Tuning an antibody against the phosphocarrier protein NPr

The starting design was an antibody Fv modelled against a largely helical face of NPr, a phosphocarrier protein from Enterobacterales.

Target sequence: MKTHEVIIRSEEGLHARPAADFVDKSISFTSKITLEKDGEIFNAKSITSVLSMGACKNDKIIIMADGADEAFAIADLTSLLNAVE

Starting design: VH: DVQLQESGPSLVKPSQTLSLTCSVTGDAALFLYWSWIRKFPGNRLEYMGYVSLFGSTYYNPSLKSRISITRDTSKNQYYLDLNSVTTEDTATYYCANRYLIYWGQGTLVTVSA VL: DIVLTQSPATLSVTPGNSVSLSCRASQSVEYHLHWYQQKSHESPRLLIKYIEVRESGIPSRFRGRGRGTRFRLSINSVETEDFGMYFCQQYYNDRITFGGGTKLEIK

Here is the predicted structure of the unmutated complex.
């Protein structure tokens, strides 16, 4: 399992298009991918779960990936969140 | 699991519009982007474009304004329209998710007079 | 667009022997290089993602290697079910392209 902390940079937070892009990328990995915010766990492969997390700009979240492609999942998802438009 | 099925005519005349439907079942309601890909005679693959759940699209520039990809989320169906076809558009057409993990079985469309 | 050049176009092999398929990118794709298998009358199937990670259910005889612009797919001890087309694919910079394919056939 690999974990990585990120700060949400998108003005929209993790909602709308940023959330959709994140979830869609997460689904592409075999690893189990979960998010943690304020001690609560969310399914990174579920759009409803990610939206329910309510992550806003400057919120701190932890990405957790466990599986054969966990290192690539962390790298891609972190890059995606850091590549704000 | 996810299942995708292409449907539509197998024969289209030149200058007409090629129209295909992708029907998605299983857990496919969780996927937010859907793609069309085609394979020409001679085994060349071409990524055609995608549509998202929110209606945003990407189209391969080689298809210019001839392509339209749309969706009906209430039916879990995604549509390809390719206008003004020529015999060079003869190919097997596949629907797939954005990152090409789940593919339909493919449908051969022949463009012939 | 990033061009992926696969070689050879056709590779004939006796079952039990090992082979290596090449894919070269016109510019760096970093780790966004993936391999697909397509058998006759079937849809493409993801074999290996991110250069080297086998998809679930893919036998260990399939291995990917490479970096940047040069990539290889090796198949140790080819089995009869392995014959078919193999494509490399990239999605670096959001423009998905495929290689021209290598046909693996019985010698």
């Amino acid at each position: 399992m690999k974990t990585h902390e990120v700060i949400i940079r998108s003005e929209e937070g993790l909602h709308a298009r940023p959330a959709a892009d994140f979830v869609d990328k997460s689904i592409s990995f075999t690893s189990k991918i979960t998010l943690e915010k304020d001690g609560e766990i969310f399914n990174a492969k579920s759009i409803t779960s990610v939206l329910s997390m309510g992550a806003c700009k400057n919120d701190k979240i932890i990405i957790m990936a466990d599986g054969a492609d966990e290192a690539f999942a962390i790298a891609d998802l972190t890059s995606l969140l850091n590549a704000v438009e | 699991d996810v299942q995708l099925q292409e449907s539509g005519p197998s024969l289209v005349k030149p200058s007409q519009t090629l129209s295909l439907t992708c029907s998605v079942t299983g857990d496919a309601a969780l996927f937010l982007y859907w793609s069309w890909i085609r394979k020409f005679p001679g085994n060349r693959l071409e990524y055609m474009g995608y549509v998202s759940l929110f209606g945003s699209t990407y189209y391969n520039p080689s298809l210019k304004s001839r392509i339209s990809i749309t969706r009906d989320t209430s039916k879990n169906q995604y549509y390809l329209d390719l206008n003004s076809v020529t015999t060079e558009d003869t190919a097997t057409y596949y629907c797939a998710n954005r990152y090409l993990i789940y593919w339909g079985q493919g449908t051969l469309v022949t463009v012939s007079a | 667009d990033i061009v992926l050049t696969q070689s050879p176009a056709t590779l004939s092999v006796t079952p039990g022997n090992s082979v290596s398929l090449s894919c070269r990118a016109s510019q760096s794709v970093e780790y966004h290089l993936h391999w697909y298998q397509q058998k006759s009358h079937e849809s493409p199937r993801l074999l290996i993602k991110y250069i080297e990670v086998r998809e679930s259910g893919i036998p260990s005889r399939f291995r990917g290697r490479g970096r940047g612009t040069r990539f290889r797919l090796s198949i140790n001890s080819v089995e009869t079910e392995d014959f078919g087309m193999y494509f490399c694919q990239q999605y670096y910079n959001d423009r998905i392209t495929f290689g021209g394919g290598t046909k693996l056939e019985i010698k």

Residues marked HC or LC belong to the antibody's heavy or light chain, numbered sequentially along each; all others are the target's. The heavy chain covered the helix running from R17 to S28, with HC R98 forming salt bridges to D21 and D24. The light chain lay over F29, F72 and their neighbours, including the acidic D69 and D76. All structures and outcomes here come from computation, not from an assay.

The predicted outcome of LC V53Q was a loss of binding. This CDR-L2 valine had rested against A68, D69 and F72, whereas glutamine touched only D69, and HC R98 lost its bridge to D24. A long polar side chain probably suited this partly hydrophobic patch less well.

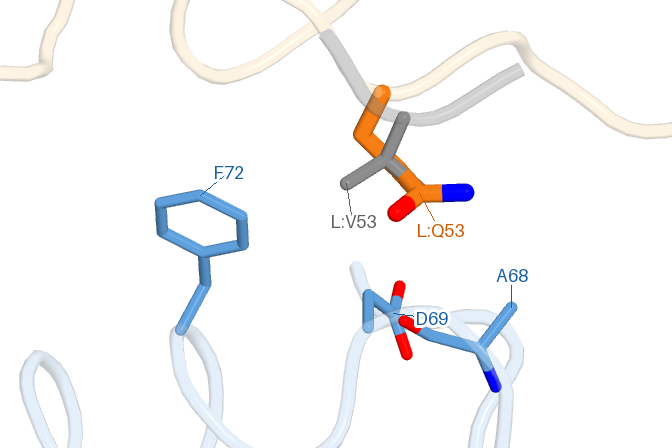
LC V53Q beside A68, D69 and F72, with the old side chain gray, the new one orange and target residues blue. Only one of the repeated predictions is pictured each time, with dashes for its possible hydrogen bonds; a bond that most other predictions lack is treated as absent in the text.

With HC Y33S, modelled engagement with the target intensified. The CDR-H1 tyrosine had hydrogen-bonded to D21 and leaned on D24. Serine bonded to D24 through both side chain and backbone, while HC F54 gained contact with A16 and R17. Removing the ring may have let the loops settle closer. This became the working design.

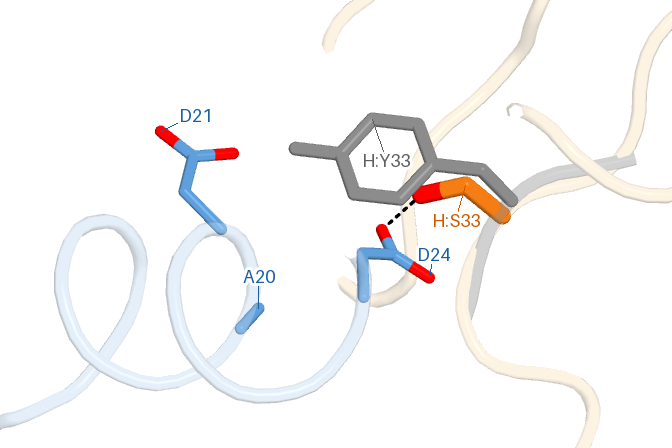
HC Y33S with target residues A20, D21 and D24.

The HC F54I + HC I101N variant's predicted affinity sank below the working design's. In CDR-H2, phenylalanine had spanned A16, R17 and A20, but isoleucine reached only R17. In CDR-H3, asparagine added a hydrogen bond to the S28 backbone. Elsewhere, HC L32 shifted and LC H32 lost its bond to D76. Reduced packing is a plausible cause, though neither mutation was tried alone.

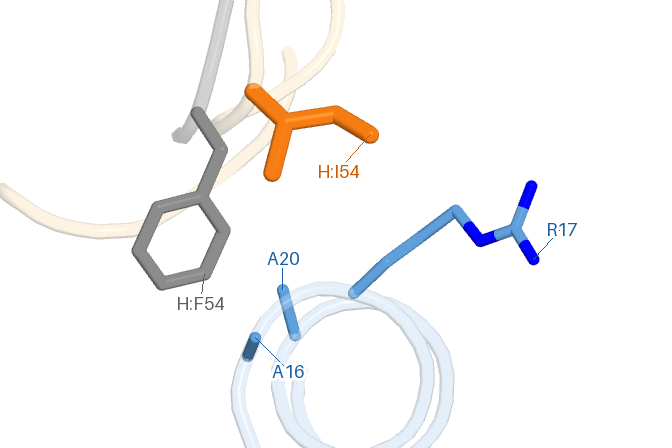
HC F54I with A16, R17 and A20.

HC S56N + LC K49N brought no real change in computed binding. Position 56, in CDR-H2, still only grazed R17. The framework lysine's salt bridge to D69 gave way to an asparagine hydrogen bond with the S28 backbone, perhaps an even trade.

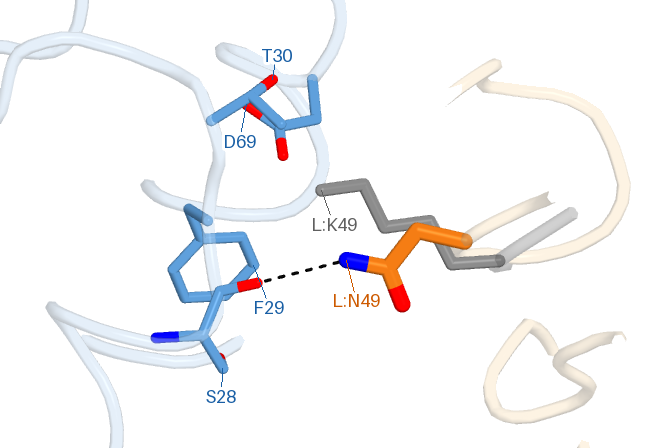
LC K49N with S28, F29, T30 and D69.

For HC S33K + HC R98H, predicted engagement faded sharply. Lysine formed a bridge to D21 but gave up serine's hydrogen bonds to D24. In CDR-H3, histidine, shorter than arginine and mostly uncharged, still touched D24 but bridged neither aspartate. D24 thus lost polar partners at both positions, which may explain the size of the drop.

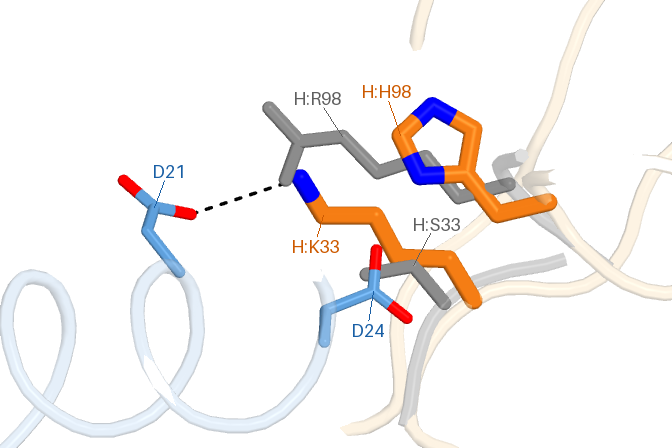
HC S33K + HC R98H with D21 and D24.

The HC A29K variant's predicted affinity stayed level. Neither residue at this CDR-H1 position made steady contact with NPr, so the added charge apparently had no partner.

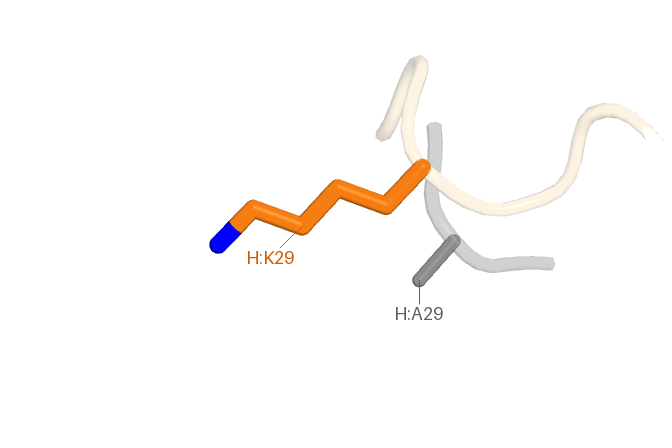
HC A29K, with no target residue close enough to draw.

HC F54W + LC V53P produced a computed loss of binding. Tryptophan touched R17 and D21 but left A16 and A20, and proline kept F72 but left A68. Both replacements gave up contact with small hydrophobic residues, so either could have been responsible.

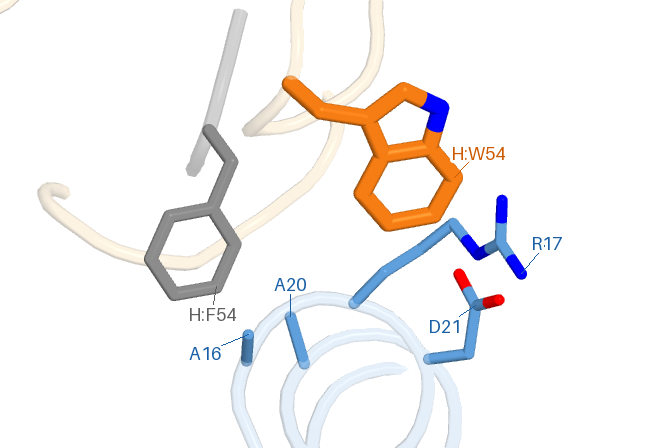
HC F54W with A16, R17, A20 and D21.

With LC Y31F, modelled engagement remained steady. The CDR-L1 ring still lay against F72, A75 and D76, but without the hydroxyl it could not hydrogen-bond to D76. That bond seemed dispensable.

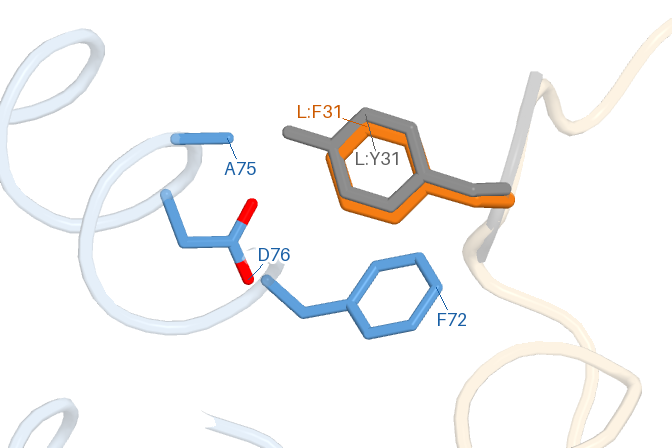
LC Y31F with F72, A75 and D76.

HC L53S left predicted affinity about level with the working design's. This CDR-H2 leucine had only brushed A20 and I47, and serine brushed A20 alone. HC F31 picked up I47, while HC L32 lost V23 and I47 and HC R98 lost its D24 bridge. The contacts do not explain why those losses were tolerated.

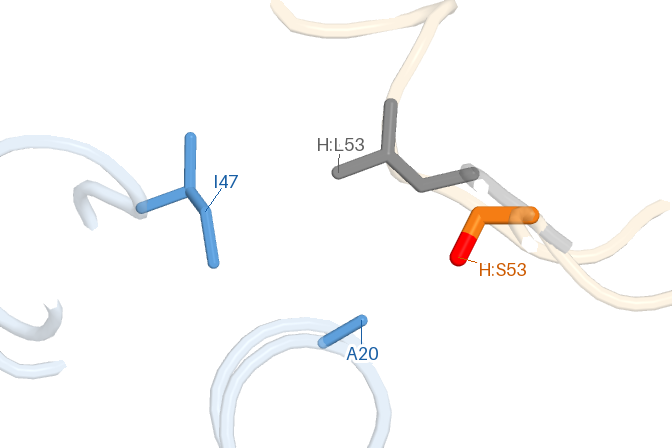
HC L53S with A20 and I47.

The computed outcome of LC Y50I was essentially unchanged binding. Isoleucine dropped the CDR-L2 tyrosine's contact and hydrogen bond with D76, but kept F29 and F72 and added D69. Hydrophobic cover for the phenylalanines appeared to be enough, even without a ring.

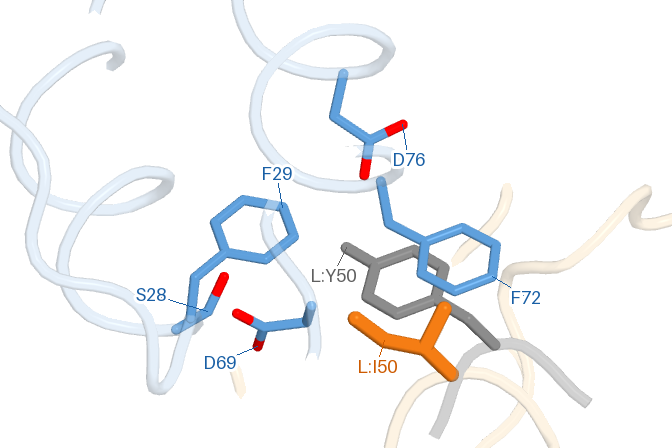
LC Y50I with S28, F29, D69, F72 and D76.

The HC L30M variant's predicted engagement held steady. Leucine in CDR-H1 had scarcely reached I27, and methionine made no lasting contact. A hydrogen bond appeared between HC S56 and R17, without evident benefit.

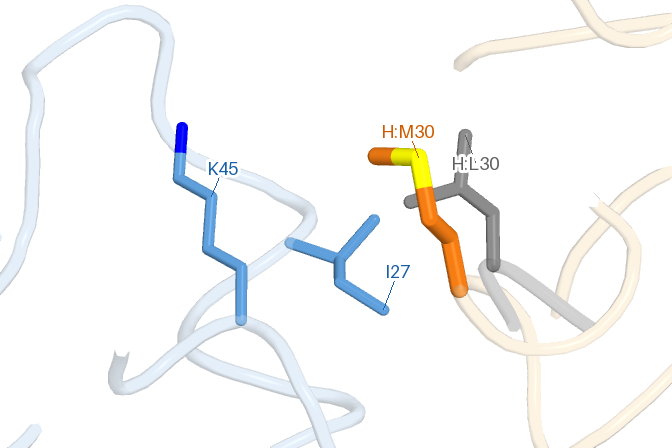
HC L30M with I27 and K45.

With HC S56D + HC I101Q, predicted affinity rose above the working design's. Where serine had hardly met R17, aspartate lay against it and formed a salt bridge. Glutamine preserved isoleucine's contact with S28 and added a hydrogen bond to its backbone. Both offered the target a complementary polar group, but their contributions could not be separated. The pair joined the working design.

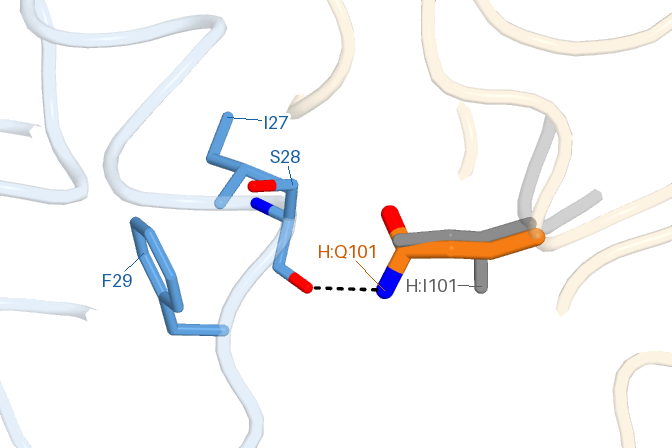
HC I101Q with I27, S28 and F29.

HC L30M + LC Y50F made no real difference to computed binding. Methionine stayed at the fringe of I27. Phenylalanine kept F29 and F72 but lost the hydrogen bond to D76, again suggesting that LC position 50 did not need its hydroxyl.

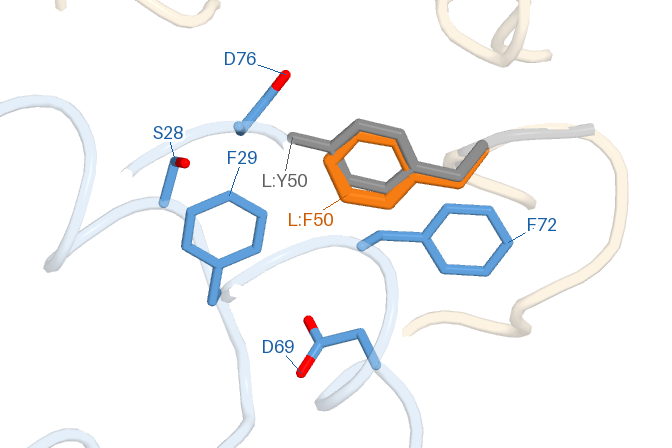
LC Y50F with S28, F29, D69, F72 and D76.

With HC S52K, modelled engagement strengthened. The CDR-H2 serine had made no steady contact, whereas lysine was long enough to form a salt bridge with D21. LC E52 also came to touch F72. The new charge pair apparently outweighed the loss of backbone hydrogen bonds from HC L32 and HC S33 to D24, along with HC R98's packing there. The mutation was carried forward.

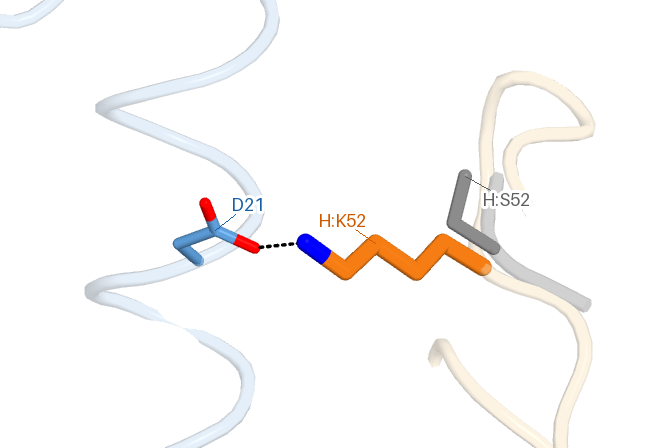
HC S52K with D21.

The HC K52Y + LC E52W variant's predicted affinity fell far below the working design's. Tyrosine lay against R17, A20 and D21, replacing the salt bridge with a hydrogen bond. Meanwhile HC L53 lost A20, and HC F54 lost A16 and R17. Tryptophan in CDR-L2 touched F72, as glutamate had. Lost charge and crowding by the tyrosine are plausible causes, although the tryptophan may have contributed.

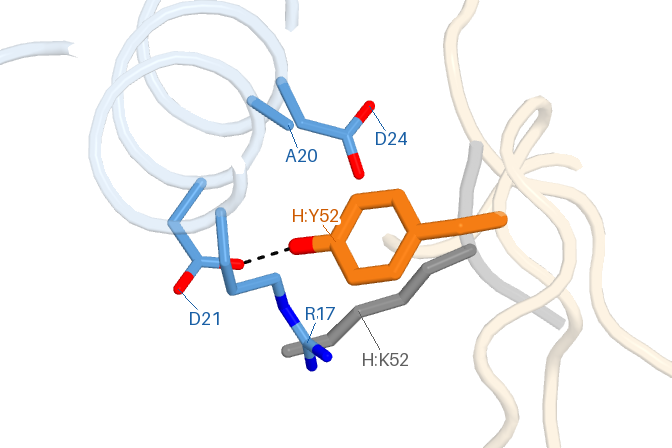
HC K52Y with R17, A20, D21 and D24.

The best design overall carried HC Y33S + HC S52K + HC S56D + HC I101Q and the original light chain. Its predicted binding was far better than the starting design's, and its interface was modelled with confidence.

Final design: VH: DVQLQESGPSLVKPSQTLSLTCSVTGDAALFLSWSWIRKFPGNRLEYMGYVKLFGDTYYNPSLKSRISITRDTSKNQYYLDLNSVTTEDTATYYCANRYLQYWGQGTLVTVSA VL: DIVLTQSPATLSVTPGNSVSLSCRASQSVEYHLHWYQQKSHESPRLLIKYIEVRESGIPSRFRGRGRGTRFRLSINSVETEDFGMYFCQQYYNDRITFGGGTKLEIK

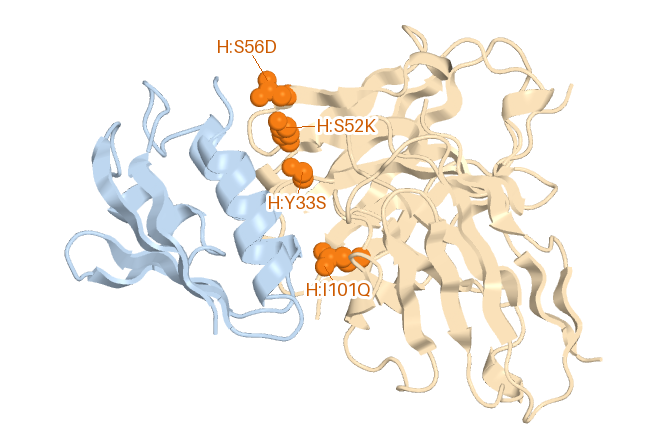
The final complex, with NPr pale blue, the antibody pale orange and the side chains that differ from the start as orange spheres.

The predictions favor matching the charges along NPr's helix: lysine at HC 52 for D21, arginine at HC 98 for D21 and D24, and a small hydrogen-bonding serine at HC 33 for D24. They also favor aspartate at HC 56 facing R17 together with glutamine at HC 101 facing the S28 backbone.

Around those polar contacts, the models prefer phenylalanine at HC 54 over A16 and A20, and valine at LC 53 against A68 and F72. Hydrophobic side chains at LC 31 and LC 50 cover F72 and its neighbours, and either can do without its hydroxyl. HC F31, HC L32 and HC Y99 complete the packing along the helix, though they were never varied, while the substitutions at HC 29, 30 and 53 made little difference.

The changes to avoid, on these predictions, are those that remove the positive charge at HC 52 or HC 98, put bulk at HC 33, or disturb the fit at HC 54 and LC 53, bearing in mind that several were tried only in pairs.